# Side-chain changes in a minibinder against a DUF1440 protein

The target was a DUF1440 domain-containing protein from a Thermoleophilaceae bacterium.

Target sequence: MGSSSVTPLGAVGRGLVAGAIGTAVMTAYQMAVQKARGGGSSNVPGEVGKRVIEGVFDRSTPEGIEEKLTMPVHILYGTGWGAVYGLVHSSLGPGHLRHGLVFGTAVWASGMVQLPAMKLAPPVWQMPPKEIPVDLSYHLVYGLGVAAGYAAVGR

Starting binder sequence: LEMFLLDFALGIGFIRYLEAKLDGDEEAREEALEFILKITYKIFSKQQGEEEAKEFVKQLKEFIEAQ

Folding the sequences together gives this model.
Amino acid sequence: MGSSSVTPLGAVGRGLVAGAIGTAVMTAYQMAVQKARGGGSSNVPGEVGKRVIEGVFDRSTPEGIEEKLTMPVHILYGTGWGAVYGLVHSSLGPGHLRHGLVFGTAVWASGMVQLPAMKLAPPVWQMPPKEIPVDLSYHLVYGLGVAAGYAAVGR
Amino acid sequence: LEMFLLDFALGIGFIRYLEAKLDGDEEAREEALEFILKITYKIFSKQQGEEEAKEFVKQLKEFIEAQ
């Protein structure tokens, strides 16, 4: 009989699947909200990817690459956070709803530091007040999707 | 690579802050806040510079504490 302990790799794998589920749910929600509000899509995820490529590989990228990178980076980033969820899941408080809400809020808050640091968004205290609840709701949906997906993929 | 680890560490810090706030554990909440500010400083210092990091950390702390 092999080791009985749950490995970090197993939690990471389950978390990655959960992150992909959460990303899909968040993306659908974002599209519905954008349609209802009449807004356009953002290329901020693609800009993040562009800067990573330029910084890591020390080379310029083609003009317009951020449009092509937006969906892949969005998916990879959301899936990657799922791995973090898997690793910390046992440390979260009781209840799947609380897990999702806390996780989603935390991911949102981390972005509120990273994006201003990259000069891709204003600090949250400089954002239009109407945009804060909308953006937070995107991430709360994401977190709930991750928590539900993690539980559903199960065991 | 280091920036991704800092991003994830920051997220974990916010998780701890929110859990502590919901549980009413004031000591844990303050410890998590200090961790968040430390990581934020590192992120901003690497991206923009120390003066910008100090200003952002000051503003972030004020924003968080107002919530």
């Amino acid at each position: 009989m092999g080791s009985s302990s749950v490995t970090p790799l197993g939690a990471v794998g389950r978390g990655l699947v959960a992150g992909a589920i959460g990303t899909a749910v968040m993306t659908a929600y974002q599209m519905a909200v954008q349609k209802a509000r009449g807004g356009g899509s953002s290329n901020v995820p693609g800009e993040v990817g562009k800067r990573v490529i330029e910084g890591v590989f020390d080379r310029s990228t083609p003009e317009g690459i951020e449009e092509k990178l937006t969906m892949p980076v969005h998916i990879l980033y959301g899936t990657g956070w799922g791995a973090v969820y898997g690793l910390v899941h046992s440390s979260l408080g009781p209840g799947h709803l609380r897990h999702g809400l806390v996780f989603g809020t935390a991911v949102w808050a981390s972005g509120m530091v990273q994006l201003p640091a990259m000069k891709l968004a204003p600090p949250v205290w400089q954002m239009p007040p109407k945009e804060i609840p909308v953006d937070l709701s995107y991430h709360l949906v994401y977190g709930l999707g991750v928590a539900a997906g993690y539980a559903a993929v199960g065991r | 690579l280091e920036m991704f680890l800092l991003d994830f560490a920051l997220g974990i810090g916010f998780i701890r802050y929110l859990e502590a706030k919901l549980d009413g554990d004031e000591e844990a909440r303050e410890e998590a806040l200090e961790f968040i500010l430390k990581i934020t400083y590192k992120i901003f210092s690497k991206q923009q510079g120390e003066e910008e990091a100090k200003e952002f950390v000051k503003q972030l702390k004020e924003f968080i504490e107002a919530q």

All structures and binding outcomes described here were predicted by computation, and none was measured experimentally.

## 1. F8D+L10E+L60K

In the starting binder, the first incumbent, F8 and L10 of helix 1 lay against target W81/V84 and S110/V113, respectively, while L60 of helix 3 met target W125. The mutant was predicted to destabilize the complex severely and was discarded. No reliable binding arrangement emerged. Burying charges against largely nonpolar surfaces was probably costly, although no single change could be blamed.

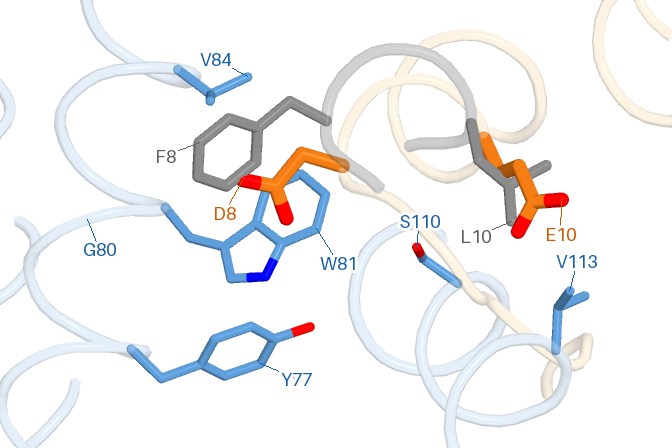
F8D and L10E overlaid on the incumbent's pose near target W81, V84, S110 and V113, with old side chains gray, new ones orange and target residues blue. These views use one predicted model apiece and draw its polar contacts as dashes; only those that persist from model to model count as bonds in the text.

## 2. F14Y

Binder F14, in helix 1, rested on target A106, A109 and S110. The change was predicted to be tolerated, without benefit, and was not kept. Tyrosine preserved these contacts, suggesting that the shared ring did the packing. Hydrogen bonding to target S110 shifted from binder D7 to the backbone of binder G11.

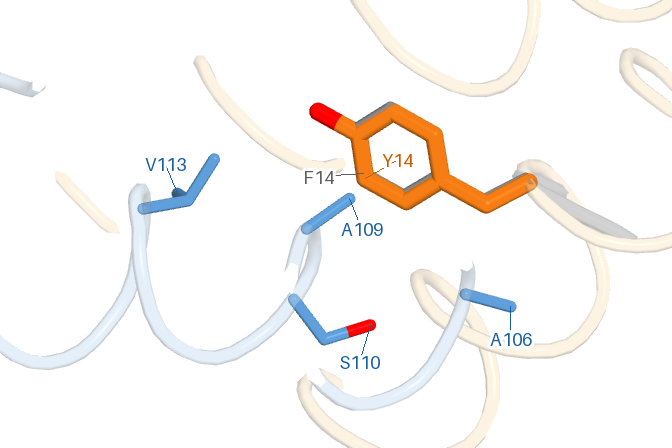
F14Y beside target A106, A109, S110 and V113.

## 3. F44I+Q59E+F63L

Binder F44, in helix 2, covered target V113, P116 and A117. In helix 3, binder Q59 touched target W125, and binder F63 touched target V124 and W125. The calculation neither favored nor disfavored the mutant, so the incumbent stayed. Binder I44 retained only target A117, and E59 stayed against target W125, while binder L63 and L60 loosened their contacts. A new contact between binder Q47 and target M118 may have compensated.

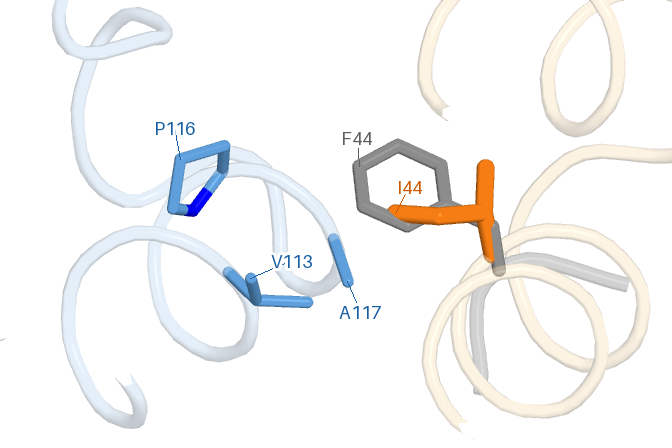
F44I with target V113, P116 and A117.

## 4. Q47R+Q59M

Binder Q47, in helix 2, contacted target A117, and binder Q59 lay on target W125. The pair was expected neither to help nor to hurt and was dropped. Arginine additionally reached target M118, evidently to little effect, and methionine kept the tryptophan contact.

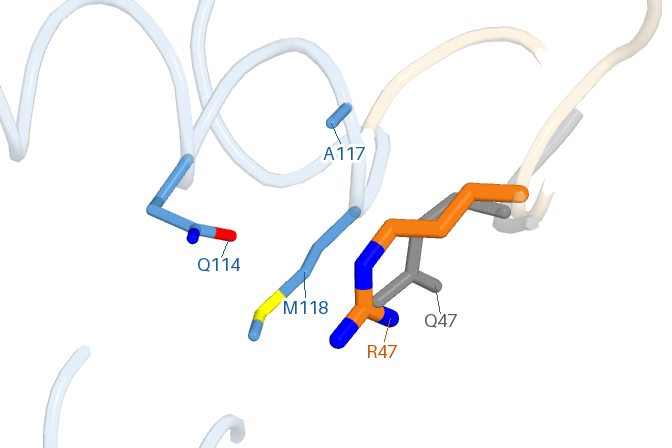
Q47R near target Q114, A117 and M118.

## 5. I43V+Q59K

Binder I43, in helix 2, only grazed target V113, Q114 and A117, while binder Q59 adjoined target W125. Predicted stability was essentially unchanged, and the incumbent stood. Both replacements reproduced the old contacts, suggesting that position 43 was peripheral and that position 59 accepted varied long side chains.

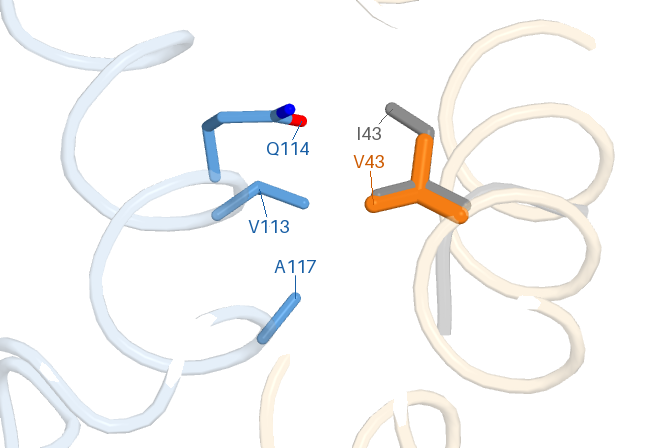
I43V facing target V113, Q114 and A117.

## 6. F63Y

The ring of binder F63 sat against target V124 and W125. Tyrosine was predicted to be tolerated but offered no advantage and was not adopted. It touched the same residues, and its hydroxyl found no partner on the target.

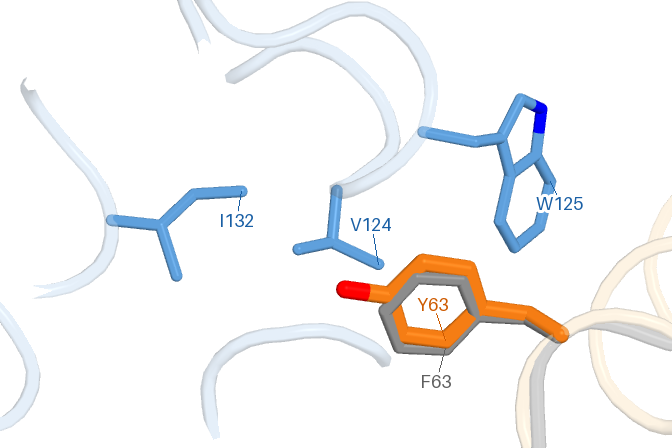
F63Y alongside target V124, W125 and I132.

## 7. M3F+D7Q+L10A

Binder M3, in the N-terminal loop, brushed target Q114. In helix 1, D7 hydrogen-bonded to target Y77 and S110 and touched Q114, while binder L10 met target S110 and V113. The calculation was indifferent to this mutant, which was set aside. Binder F3 reached target V52, and binder Q7 kept both hydrogen-bond partners while adding packing against target Y77 and W81. Binder A10 lost nearly all contact, so gains and losses may have cancelled.

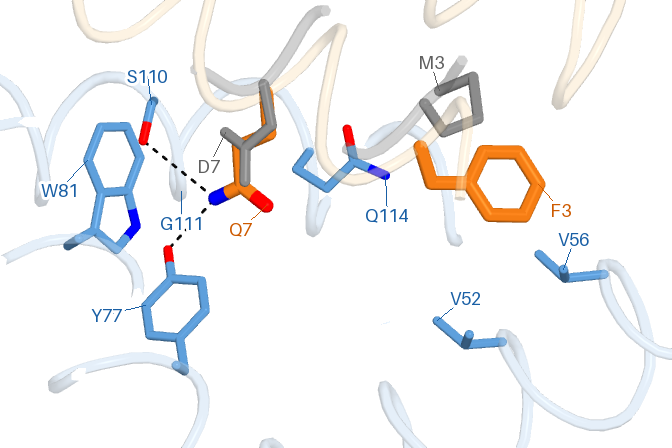
D7Q and M3F among target V52, Y77, W81, S110 and Q114.

## 8. E19A+L60R+F63L

Binder E19, in helix 1, formed a salt bridge with target R98, hydrogen-bonded to that residue and the target G93 backbone, and touched target L92 and V102. Binder L60 and F63 met target W125, with F63 also reaching target V124. The mutant was strongly disfavored by the calculation and rejected. It could not be placed reliably on the target. Because F63L had been tolerated in mutant 3, the likelier causes were the lost polar anchor, the charge at position 60, or both.

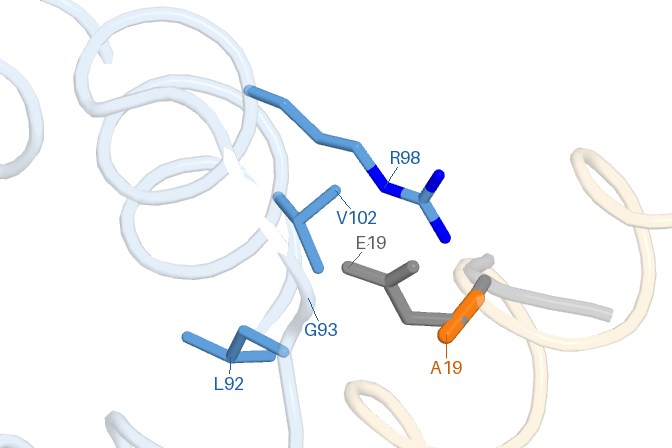
E19A with target L92, G93, R98 and V102.

## 9. M3P

Binder M3 made only glancing contact with target Q114. Proline was predicted to stabilize the complex, and this mutant became the incumbent. P3 had no persistent target contact, and binder D7 lost its packing against target Q114, so the contacts did not explain the gain. Proline may have restrained the loop preceding helix 1.

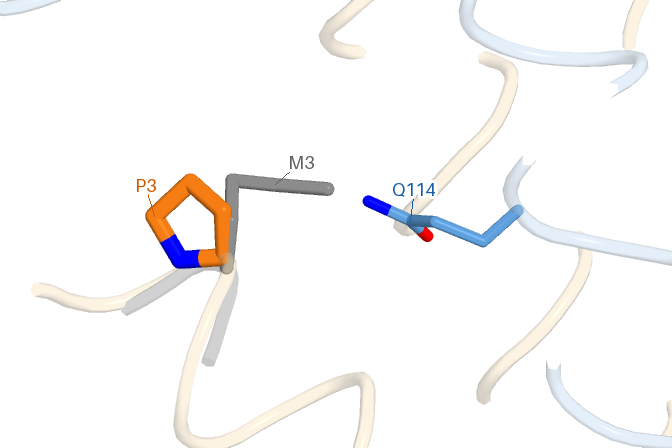
M3P near target Q114.

## 10. R16I+Q59E

Binder R16, in helix 1, had no lasting target contact, whereas binder Q59 touched target W125. The pair was predicted to be advantageous and was carried forward. Neither position changed its contacts, although the binder E19 backbone regained a hydrogen bond to target R98 seen in the starting model. Both changes made the binder more negative, but neither was tested alone, and the cause remained unclear.

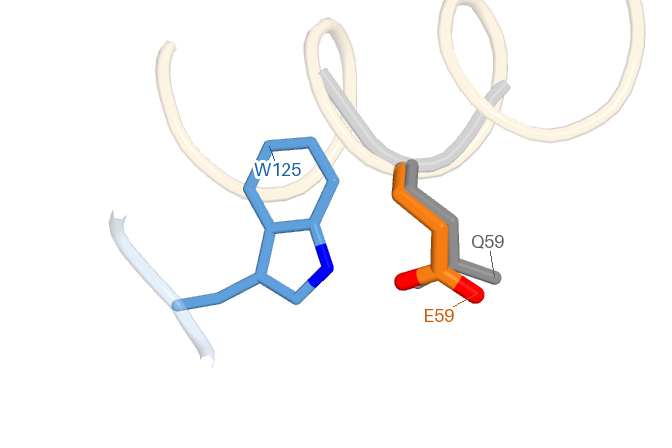
Q59E beside target W125.

## 11. F8M+L18N+Q48N

Binder F8 contacted target W81 and V84, and L18, also in helix 1, contacted target V102, T105 and A106. In helix 2, binder Q48 hydrogen-bonded to the target backbone at P116 and A117 and touched K119. These changes were expected to hurt and were not retained. Of those target partners, M8 kept only V84, N18 only V102, and N48 only A117. Binder I12 and I15 also lost packing. Together, these losses apparently outweighed a new salt bridge from binder E52 to target K119.

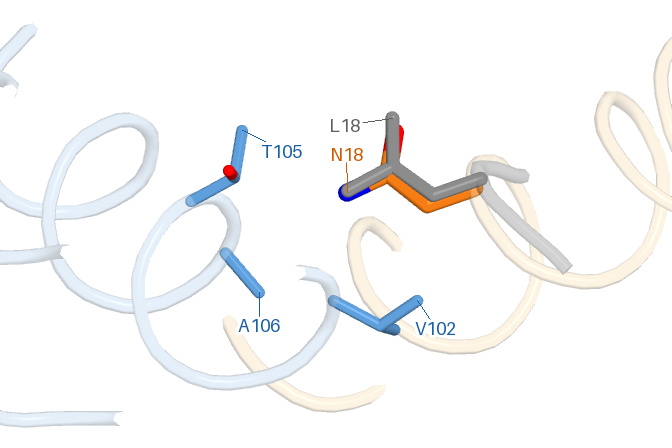
L18N facing target V102, T105 and A106.

## 12. F14E+L22I

Binder F14 covered target A106, A109 and S110, and binder L22, late in helix 1, leaned on target R98. The mutant was predicted to be damaging, leaving the incumbent in place. Binder E14 gained hydrogen bonds to target S110 and I22 kept its contact, while binder L18 lost target A106. The new bonds probably did not repay the cost of stripping water from a carboxylate on an alanine-rich surface.

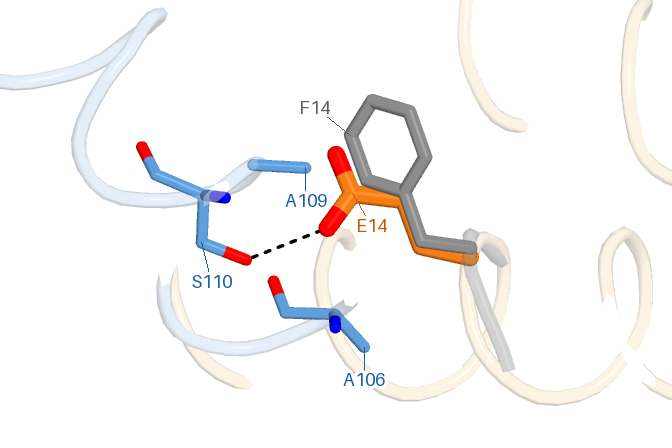
F14E against target A106, A109 and S110.

## 13. L5H+D7Q+F63W

In the incumbent, L5 of helix 1 had no consistent target partner, D7 hydrogen-bonded only to target Y77, and F63 met target V124 and W125. The calculation favored the combination, making it the incumbent. Binder H5 remained unengaged. Binder Q7 bonded to target Y77 and S110 and lay against W81, S110 and Q114, while binder W63 extended to target W108. Binder F4 and I43 gained target V48 and V113, respectively. A more easily buried amide and a broader ring plausibly contributed, although D7Q had brought no net gain in mutant 7 and no change was isolated.

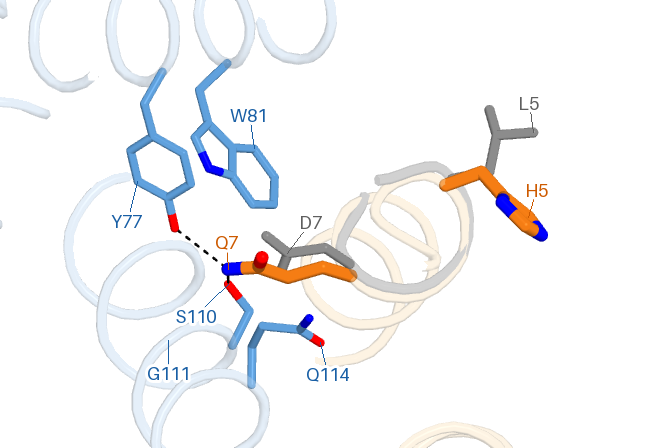
D7Q and L5H with target Y77, W81, S110 and Q114.

## 14. L10F+E19D

Binder L10 touched target S110 and V113, while binder E19 paired with target R98 and touched V102. The mutant was predicted to be merely tolerated and was not kept. Binder F10 added target A109, and binder D19 held target R98 but lost V102. Elsewhere in the binder, F4 gained packing while Q7, F14 and L18 lost some, suggesting an even trade.

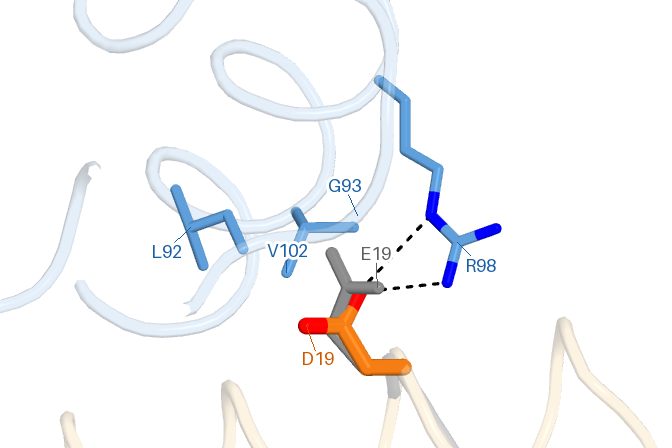
E19D near target L92, G93, R98 and V102.

## 15. L22I+Q47R

Binder L22 and Q47 rested on target R98 and A117, respectively. No appreciable effect on stability was predicted, and the incumbent remained. Both contacts persisted, arginine again reached target M118, and binder E19 bonded to the target G93 backbone. The tolerance of L22I here pointed to F14E as the liability in mutant 12.

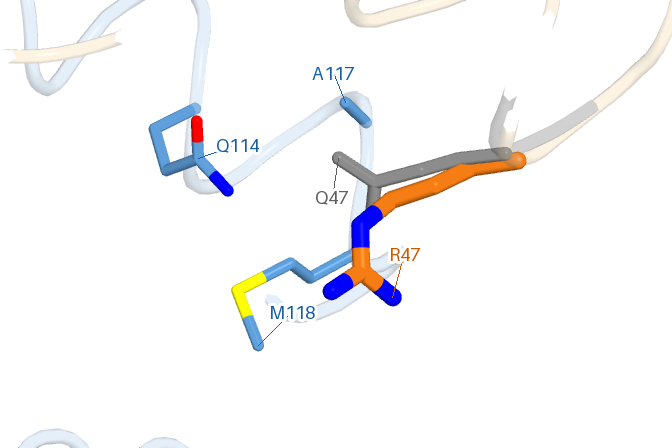
Q47R alongside target Q114, A117 and M118.

## 16. L22A+F44L

Binder L22 adjoined target R98, and binder F44 spanned target V113, P116 and A117. The calculation showed no preference, so neither change was adopted. Alanine still touched target R98, whereas leucine kept only target A117. Binder E19 gained a hydrogen bond to target H99, and binder I12 lost target V88. Neither changed position appeared to need its full bulk.

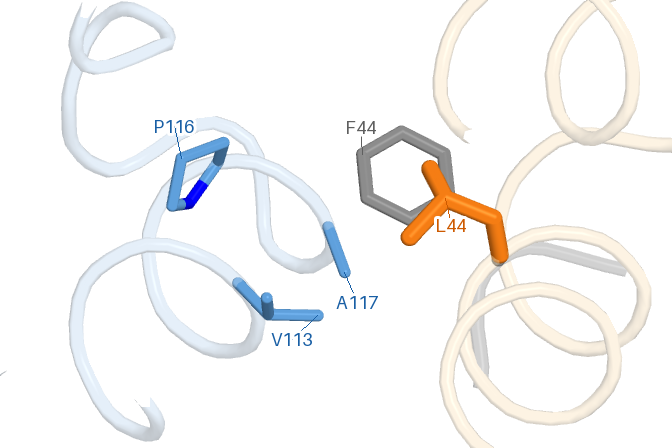
F44L beside target V113, P116 and A117.

## 17. E2Q+E19D

Binder E2, in the N-terminal loop, skimmed target R51, V52 and M118, while binder E19 engaged target R98 and V102. The pair was expected to help and became the incumbent. Binder Q2 made no lasting contact. Binder D19 preserved the salt bridge and hydrogen bond to target R98, touched L92 and bonded to the G93 backbone. Binder I15 gained target V88 and L92, although binder Q7 lost target W81 and binder I12 lost target V88. The shorter acid may have seated helix 1 more closely, but E19D had given no net gain alongside L10F, so it could not be credited alone.

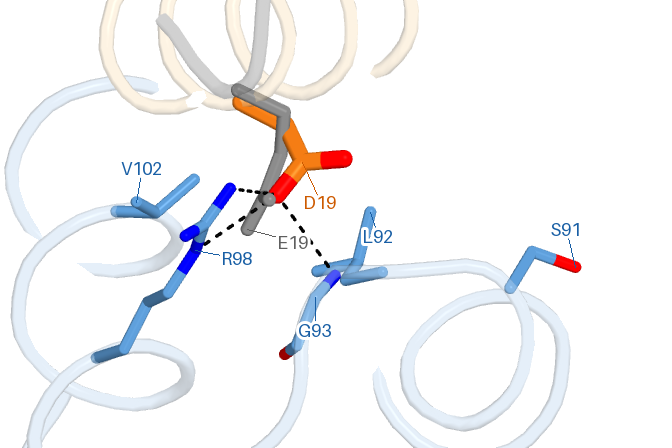
E19D among target S91, L92, G93, R98 and V102.

## Final design and target preferences

Mutant 17 was the best design overall and was predicted to form a far more stable complex than the starting binder. It carried E2Q+M3P+L5H+D7Q+R16I+E19D+Q59E+F63W.

Final binder sequence: LQPFHLQFALGIGFIIYLDAKLDGDEEAREEALEFILKITYKIFSKQQGEEEAKEFVKELKEWIEAQ

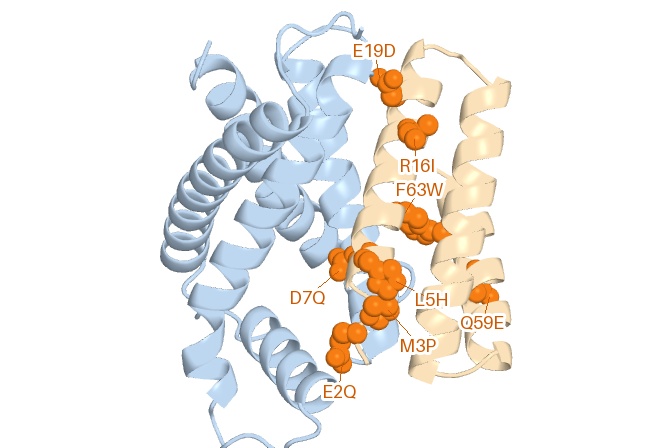
The final complex, with the target pale blue, the binder pale orange and side chains that differ from the start shown as orange spheres.

The predictions favored a long hydrophobic face on binder helix 1, with aromatic or aliphatic side chains at positions 4, 8, 10, 12, 14, 15 and 18. Polar anchors lay toward either end: glutamine at 7 for target Y77 and S110, and an acid at 19, supported by binder D23, for target R98. On helix 2, binder Q48 reached the target backbone at P116 and A117. On helix 3, the nonpolar binder residues F56, L60 and W63 surrounded target W125.

Binder positions 22, 43, 44, 47 and 59 were permissive, and position 10 accepted both alanine and phenylalanine in the combinations tried. Proline at 3 was favored despite lacking a persistent contact. The calculation disfavored combinations that put charge at nonpolar positions 8, 10, 14 or 60, removed the acid at 19, or trimmed the contacts of 8, 18 and 48 together.